Side-chain replacements in a nanobody against a DUF4397 domain-containing protein

The target is a bacterial DUF4397 domain-containing protein.

Target sequence: MSNPKVEPVYYELVIVAASPTTDIWLGDDGHLVQKEIGTLETSLLPGDYTVEFGLGTTPYPIHLARSSRYTQAELAAGPTCSRPIPKLSPE

Starting nanobody, numbered sequentially along the chain: EVQLVESGGGLVQPGRSLTLSCAASGFTISNYLMGWYRQAPGKQRELVAAIYLEYINYADSVKGRFTISRDNAKNSIYLQMNSLRPEDTALYYCAAREGLFDAKFYWGQGTQVTVSS

The two are predicted to dock like this:
């Protein structure tokens, strides 16, 4: 409480599912941070997070370095557009 | 060694029921995300149902018709499929994921479900 000039830097994160009934699960380091339906809005410290659109669906990584908004389609398309289907065998 | 073995697939008429089973070995399912996924010809693999602790998720296309359940004593999960439709025809896979948001899944070999007149 002795350094009032240092403010925590929080960024707004908005995640919009493809359907207003789709669950949105936000994770940090393997732990559930927040769960919403349709649209998730939250304020977070910068860092690496994960989003799933319902339990057991594809996890999408998010690097939060500024206030950001992502749709489900944008996360699925990704910068690489690679669509890693979980491997069929554990070779 | 982690293994998942599905059984219970077959050919059934529309409107009928099937129960799929998945027996797990090499780990205890109680702390894993367990799920059923399916892949129809020409389509990508999709979630059918998943269970983790008290949380359950169903694909919209199967809600009200399919039920996932877990029996920790038998280290197994089940999928009760009611009111089957031709579009449910697919290879059904059992899968396991050790933690929430973990990208690594362990997969079974799949069991075929065919719904046809």
């Amino acid at each position: 409480m002795s350094n009032p000039k240092v403010e925590p830097v929080y960024y707004e994160l908005v995640i919009v599912a493809a359907s207003p009934t789709t669950d949105i699960w936000l994770g940090d380091d393997g732990h559930l941070v927040q769960k919403e339906i349709g649209t998730l809005e939250t304020s977070l410290l910068p860092g690496d997070y994960t989003v799933e659109f319902g339990l057991g669906t594809t996890p999408y990584p998010i690097h939060l370095a500024r206030s950001s908004r992502y749709t489900q389609a944008e996360l699925a398309a990704g910068p690489t557009c690679s669509r890693p289907i979980p491997k069929l065998s554990p070779e | 060694e982690v293994q998942l073995v599905e059984s219970g697939g077959g050919l059934v008429q529309p409107g009928r029921s099937l129960t799929l089973s998945c027996a797990a070995s090499g780990f205890t399912i109680s702390n894993y995300l367990m799920g059923w996924y399916r892949q129809a010809p020409g389509k990508q693999r999709e979630l059918v149902a998943a269970i983790y602790l008290e949380y359950i998720n169903y694909a919209d296309s199967v809600k009200g018709r399919f039920t996932i359940s877990r029996d920790n004593a038998k280290n197994s999960i089940y999928l009760q499929m009611n009111s089957l439709r031709p579009e449910d025809t697919a290879l059904y896979y059992c899968a396991a994921r050790e933690g929430l948001f973990d990208a690594k899944f362990y997969w079974g070999q799949g069991t075929q479900v065919t719904v046809s007149s």

All structures and binding outcomes here are computed predictions, and none comes from an assay.

1. The Leu33 to Gln and Tyr52 to Trp variant is predicted to bind the target better than the starting nanobody. In CDR1, Gln33 stays against target Leu55 but gives up target Gly56. In CDR2, Trp52 keeps target Leu55 and also reaches target Trp25. The broader ring plausibly covers more hydrophobic surface, though either replacement could be responsible. Both carry forward into the working design.

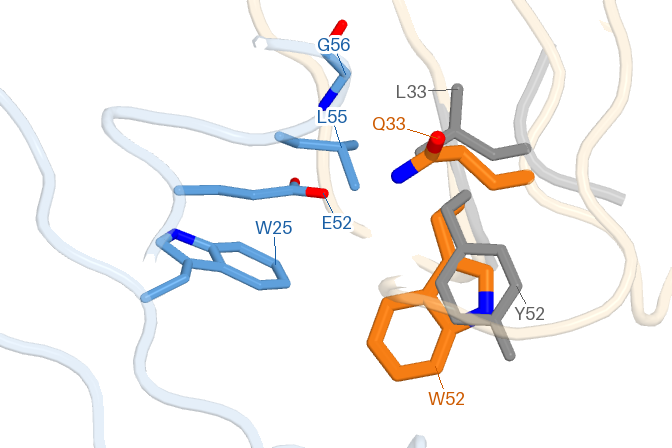
Leu33 to Gln and Tyr52 to Trp, with old side chains gray, new ones orange, and target Trp25, Glu52, Leu55 and Gly56 blue. Only one of the repeated predictions is pictured each time, with dashes for its possible hydrogen bonds; the text follows the consensus of the predictions, so the two can differ.

2. Against the target, the Trp52 to Val and Tyr55 to Met variant is predicted to perform worse than the working design. Val52 retains target Leu55 but falls short of target Trp25. Met55, also in CDR2, touches target Trp25 but lacks the tyrosine's contact with target Lys35. The aromatic rings seem to offer useful reach, and both stay.

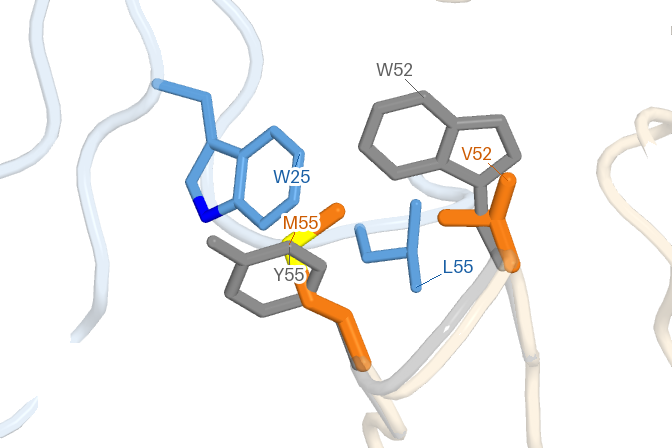
Trp52 to Val and Tyr55 to Met near target Trp25 and Leu55, with the old binder overlaid on the new pose.

3. Now, when it comes to Trp52 to Met and Arg97 to His, predicted binding gets far worse. Met52 still meets target Trp25 and Leu55. In CDR3, however, the salt bridge from Arg97 to target Glu52 disappears, His97 finds no lasting partner, and the nanobody shifts. Histidine is shorter and mostly uncharged, so it is probably a poor substitute here. Neither replacement is kept.

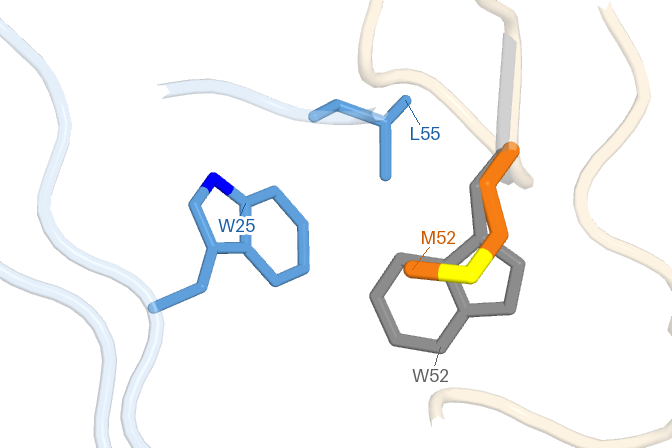
Trp52 to Met near target Trp25 and Leu55, with the old binder overlaid on the new pose.

4. The Gln33 to Thr and Gly99 to Thr variant is expected to bind the target better. Thr33 rests on target Leu55 as glutamine does, and CDR3 position 99 has no persistent target contact before or after, so the contacts do not explain the gain. Threonine's branched side chain might steady either loop. Both replacements join the working design.

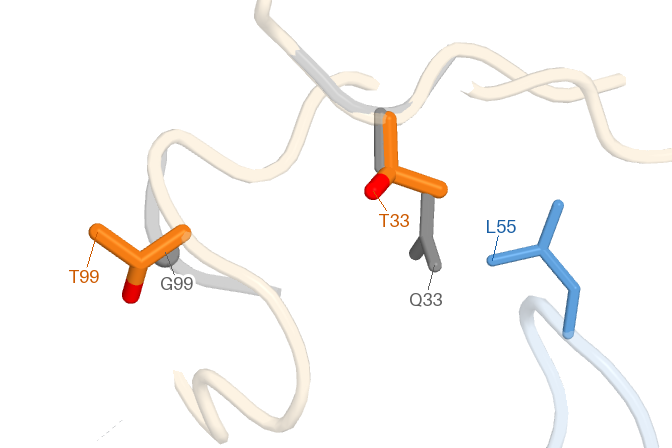
Gln33 to Thr and Gly99 to Thr with target Leu55, the old binder overlaid on the new pose.

5. Against the target, the Thr33 to Tyr and Ala103 to Tyr variant performs far worse than the working design in the prediction. Tyr33 adds target Gly56 to its contact with Leu55, and Tyr103 in CDR3 lies against target Pro59, which alanine only grazes. Binder Phe101 gains target His31, but binder Asn57 loses target Gly54 and binder Leu100 loses target Leu32. The added bulk may disturb neighbouring packing, and the variant is dropped.

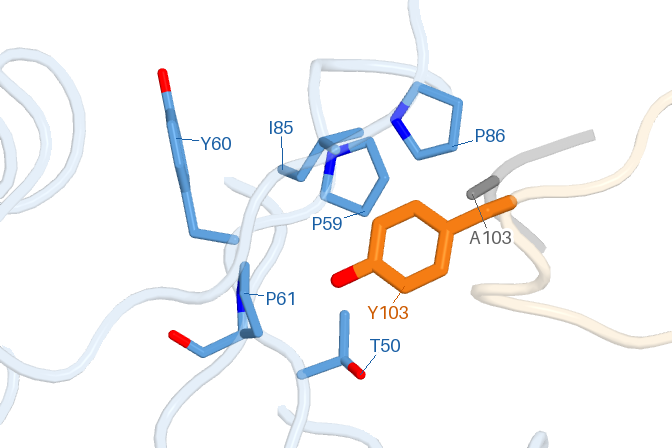
Ala103 to Tyr among target residues including Thr50, Pro59, Tyr60 and Pro61.

6. When it comes to Thr33 to Ser and Asp102 to Tyr, modelled binding gets worse. Lacking threonine's methyl group, Ser33 only brushes target Leu55. In CDR3, Tyr102 loses even the faint contact that aspartate makes with target Pro59, and binder Leu100 comes away from target Leu32. Thinner packing is a plausible cause, and the working design stands.

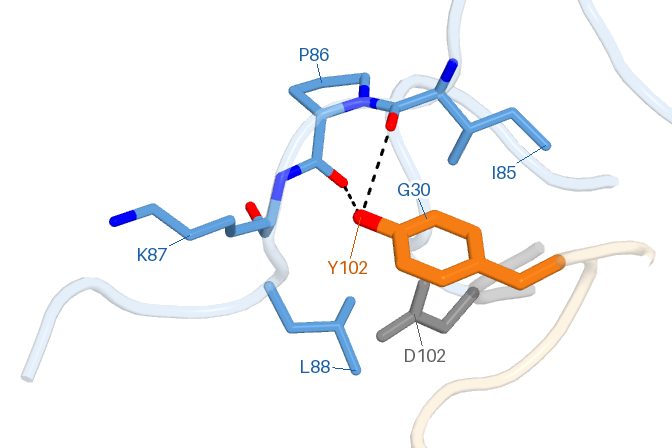
Asp102 to Tyr with target Gly30, Ile85, Pro86, Lys87 and Leu88.

7. The Thr33 to Leu and Trp52 to Phe variant is predicted to bind the target worse. Restoring Leu33 recovers contact with target Gly56 alongside Leu55. Phe52 keeps target Leu55 but misses target Trp25, and binder Leu100 loses target Leu32. An aromatic ring alone may not suffice at position 52, although the leucine could share the blame. Neither is retained.

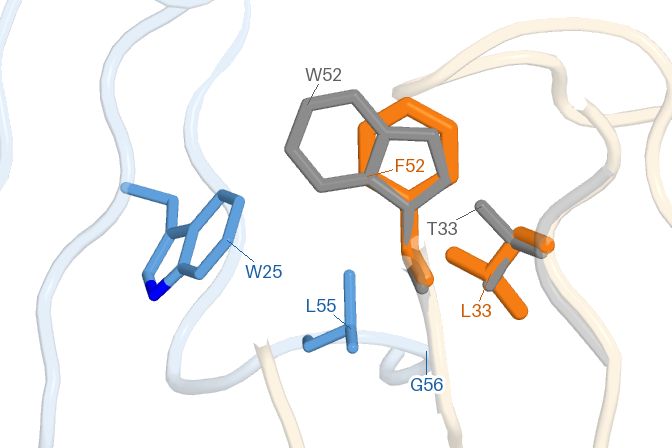
Thr33 to Leu and Trp52 to Phe beside target Trp25, Leu55 and Gly56.

8. Against the target, the Leu100 to Asp and Phe101 to Trp variant is computed to perform far worse than the working design. Leu100 normally covers target Trp25 and Leu32, while Phe101 lies across target Trp25, Leu26, Gly27, Gly30, Leu32, Thr50 and Glu52. The variant cannot be placed reliably, so its contacts are unknown. A charge against hydrophobic residues and an enlarged ring could each be costly, and both are discarded.

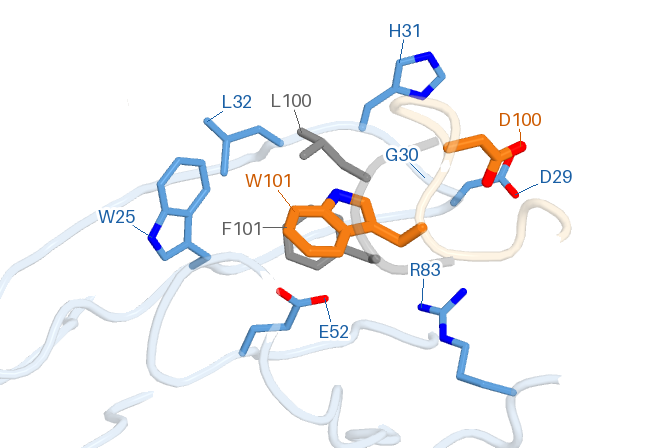
Leu100 to Asp and Phe101 to Trp with target residues including Trp25, Gly30, Leu32 and Glu52.

9. Now, with Ala50 to Met and Trp52 to Met, predicted binding gets worse. Met50 in CDR2 extends from target Leu55 to Gly56, and Met52 keeps tryptophan's partners, target Trp25 and Leu55. Binder framework residue Leu47 gains target Thr57, while binder Leu100 loses target Leu32. Flexible methionines may fit less snugly despite touching the same surface. The working design is unchanged.

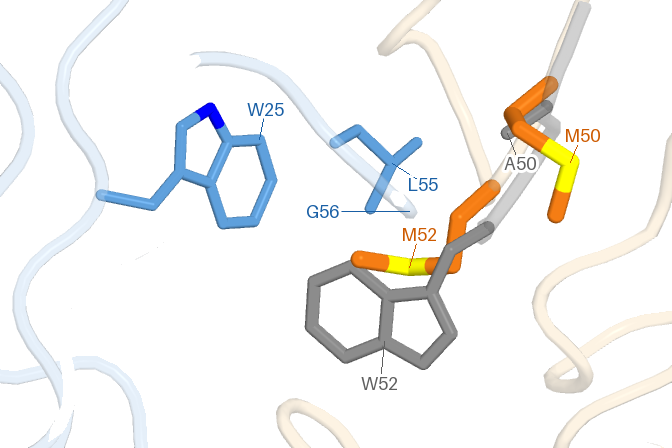
Ala50 to Met and Trp52 to Met beside target Trp25, Leu55 and Gly56.

10. The Asn57 to Phe and Arg97 to Trp variant is expected to bind the target far worse. Asn57 in CDR2 sits against target Gly54 and Leu55 and hydrogen bonds to the latter's backbone, while Arg97 pairs with target Glu52. Phenylalanine's side chain cannot make that hydrogen bond, nor tryptophan's that salt bridge, which may be why no dependable pose emerges. Both polar residues stay.

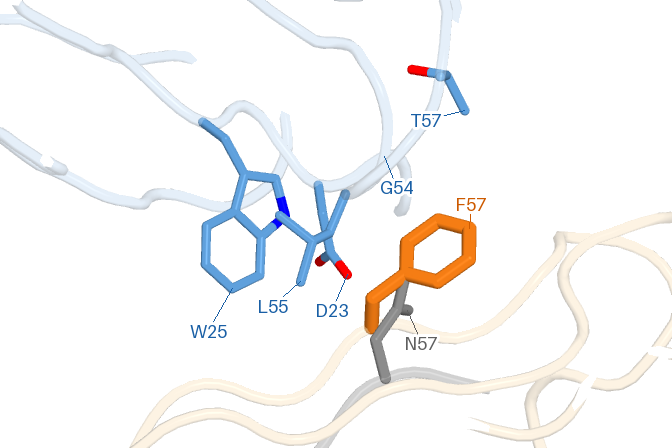
Asn57 to Phe with target Asp23, Trp25, Gly54, Leu55 and Thr57.

11. Against the target, the Ala50 to Val and Leu100 to Trp variant is predicted to perform far worse than the working design. Val50 adds target Gly56 to Leu55, but Trp100 only skims target His31 and Leu32, whereas leucine sits against target Trp25 and Leu32. Binder Thr33 also loses target Leu55, and binder Phe101 loses target Leu26. The larger side chains appear to unsettle their neighbours, and neither carries forward.

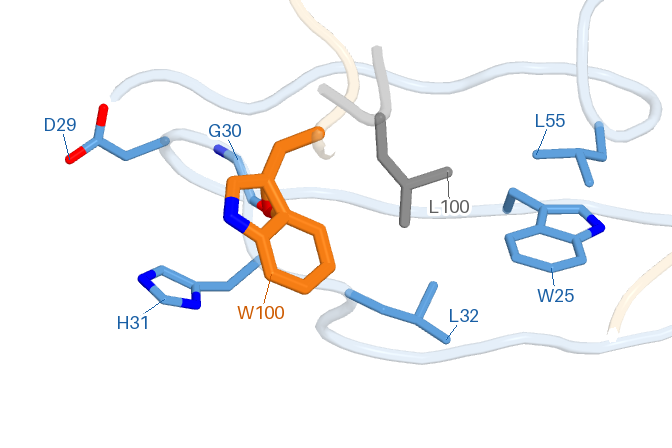
Leu100 to Trp with target residues including Trp25, His31 and Leu32.

12. When it comes to Trp52 to Ile and Tyr55 to Ile, computed binding gets far worse. Ile52 keeps target Leu55 without Trp25, Ile55 keeps target Trp25 without Lys35, and binder Leu100 parts from target Leu32. As in variant 2, hydrophobic character seems insufficient without the length and flat faces of the rings. The aromatic pair remains.

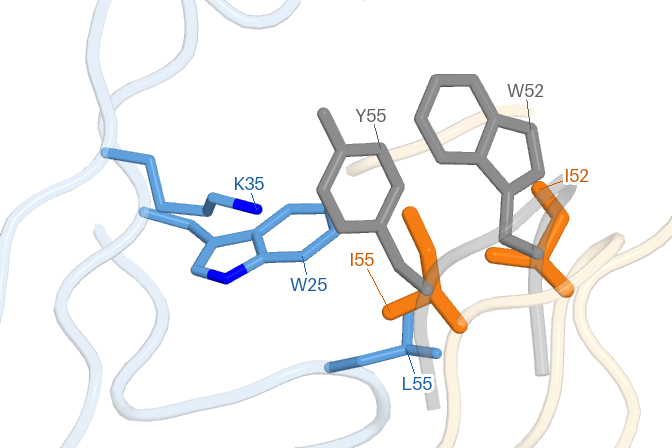
Trp52 to Ile and Tyr55 to Ile beside target Trp25, Lys35 and Leu55.

13. The Arg97 to Ser and Leu100 to Trp variant is predicted to bind the target far worse. Its position on the target is too uncertain to read new contacts. Serine cannot replace the salt bridge to target Glu52, and tryptophan may fit poorly where leucine meets target Trp25 and Leu32, consistent with variant 11. Both replacements are set aside.

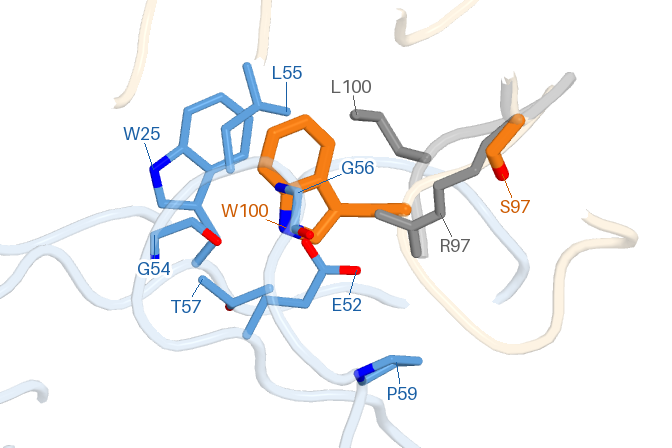
Arg97 to Ser and Leu100 to Trp overlaid on the earlier design's pose, with target residues including Trp25, Glu52 and Leu55.

14. Against the target, the Ala50 to Glu and Phe101 to Val variant is expected to perform far worse than the working design. No trustworthy arrangement is found. Glutamate would bring a charge to where alanine touches target Leu55, and valine would cover less of the target strands around Trp25 and Glu52 than phenylalanine does. Either could hurt, and neither is adopted.

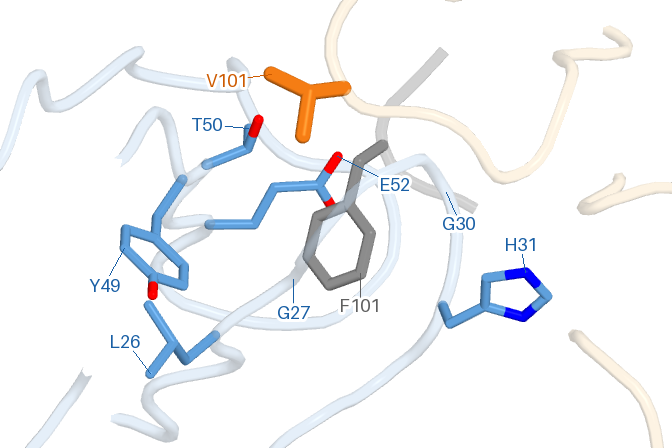
Phe101 to Val overlaid on the earlier design's pose, with target residues including Leu26, Gly27, Thr50 and Glu52.

15. Now, when it comes to Ala50 to Ile and Phe101 to Gln, modelled binding gets far worse. The placement is again unreliable, this time without any added charge. Isoleucine may crowd alanine's spot beside target Leu55, while glutamine offers a flexible, polar group to the target surface that otherwise holds a flat ring. Ala50 and Phe101 stay.

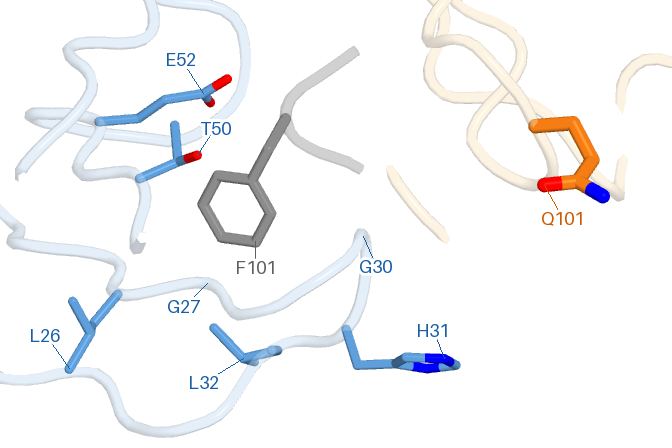
Phe101 to Gln overlaid on the earlier design's pose, with target residues including Gly27, Leu32, Thr50 and Glu52.

16. The Thr33 to Gln and Trp52 to Phe variant is computed to bind the target worse. Both positions still touch target Leu55, but Phe52 lacks target Trp25 and binder Leu100 loses target Leu32. These losses repeat those of variant 7 with a different residue at position 33, which points toward the smaller ring without isolating it. The working design holds.

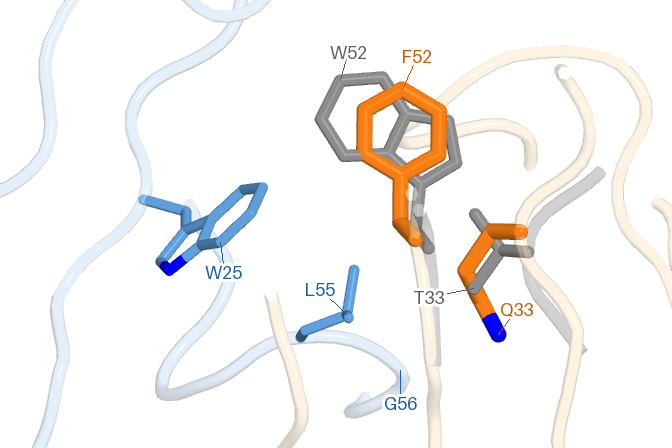
Thr33 to Gln and Trp52 to Phe beside target Trp25, Leu55 and Gly56.

17. Against the target, the Thr33 to Glu and Asn57 to Lys variant is predicted to perform far worse than the working design. It yields no credible pose. Thr33 and Asn57 both lean on target Leu55, so the replacements would put charges beside a hydrophobic side chain and probably sacrifice asparagine's hydrogen bond to its backbone. Both are rejected.

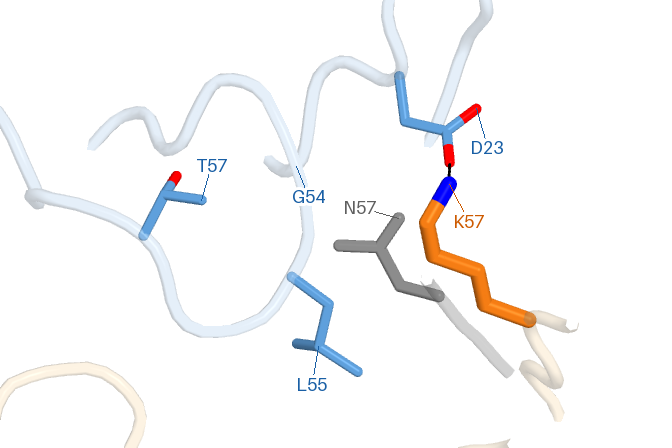
Asn57 to Lys with target Asp23, Gly54, Leu55 and Thr57.

18. With Arg97 to Tyr and Phe101 to Tyr, expected binding gets far worse. Tyr97 touches and hydrogen bonds to target Glu52 and Gly56, the latter through its backbone, but forms no salt bridge. The nanobody shifts, and Tyr101 leaves the strands for target Asp29 and Gly30. Binder Leu100 gains target Gly27 and Gly30, including a backbone hydrogen bond to Gly30, while binder Tyr55 and Asn57 lose target Lys35 and Gly54, respectively. The new contacts apparently fail to compensate, and the variant is dropped.

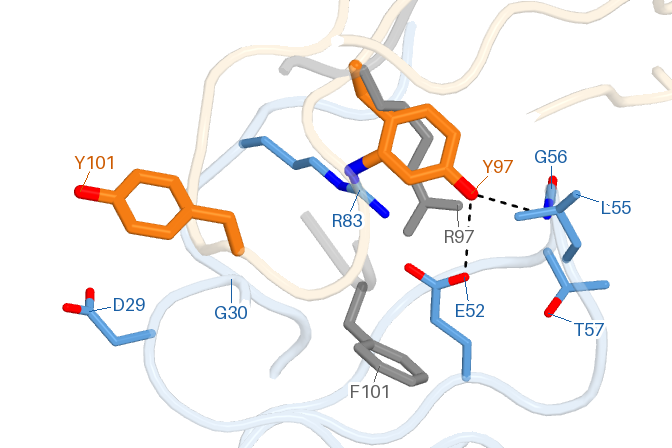
Arg97 to Tyr and Phe101 to Tyr near target Asp29, Gly30, Glu52 and Gly56, with the old binder overlaid on the new pose.

19. The Arg97 to Lys and Phe101 to Gly variant is predicted to bind the target worse. Lys97 preserves the salt bridge to target Glu52, and Gly101 trades the ring's broad packing for a hydrogen bond from its backbone to that glutamate. Binder Trp52 gains target Leu32 and binder Leu100 gains target Gly30, while binder Asn57 loses target Gly54. These new contacts, with the charge preserved, may explain why the decline is milder than in other variants lacking Phe101. Neither replacement is kept.

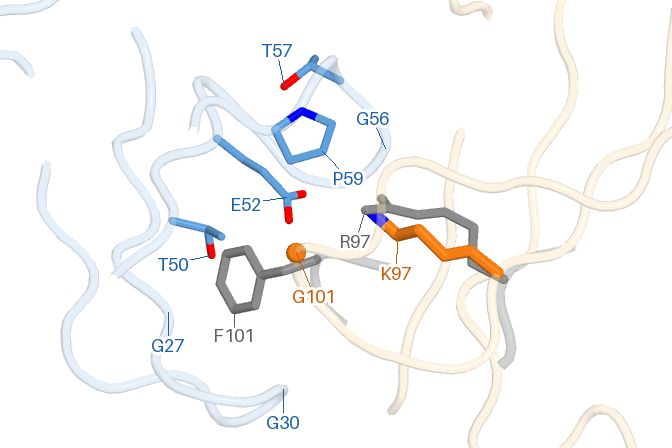
Arg97 to Lys and Phe101 to Gly with target residues including Gly27, Gly30, Thr50 and Glu52.

The best design overall is variant 4, which is predicted to bind far better than the start through a moderately confident modelled interface. It differs from the starting nanobody by Leu33 to Thr, Tyr52 to Trp and Gly99 to Thr.

Final sequence: EVQLVESGGGLVQPGRSLTLSCAASGFTISNYTMGWYRQAPGKQRELVAAIWLEYINYADSVKGRFTISRDNAKNSIYLQMNSLRPEDTALYYCAARETLFDAKFYWGQGTQVTVSS

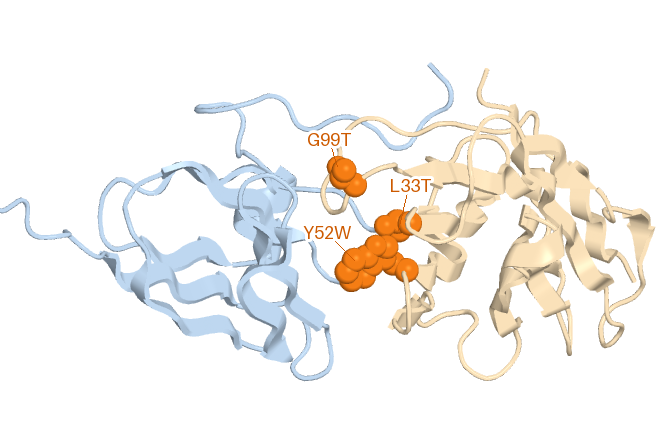
The whole final complex, with the target pale blue, the binder pale orange, and side chains that differ from the start as orange spheres.

The predictions favor a binder that covers target Trp25, Leu32 and Leu55 with well-fitted side chains and offers a positive charge to target Glu52. In CDR3, that means arginine at 97 for the salt bridge, which lysine can also form, leucine at 100, and phenylalanine at 101 lying across the target strands. In CDR2, they favor tryptophan at 52 to span target Trp25 and Leu55, and tyrosine at 55 to reach target Trp25 and Lys35.

Around the target loop bearing Leu55, compact, uncharged binder residues fare best: threonine at 33, alanine at 50 and asparagine at 57, which hydrogen bonds to the loop's backbone. Binder framework residues Tyr37 and Leu47 engage target Gly56 but are never varied, and binder Thr99 accompanies a gain without steadily touching the target.

Because the replacements come in pairs, each single-position preference is an inference. Taken together, the predictions advise against removing the charge at binder position 97, shrinking the CDR2 aromatics, replacing Leu100 or Phe101, or bringing bulk or charge to positions 33, 50 and 57, even where a larger side chain picks up a new contact.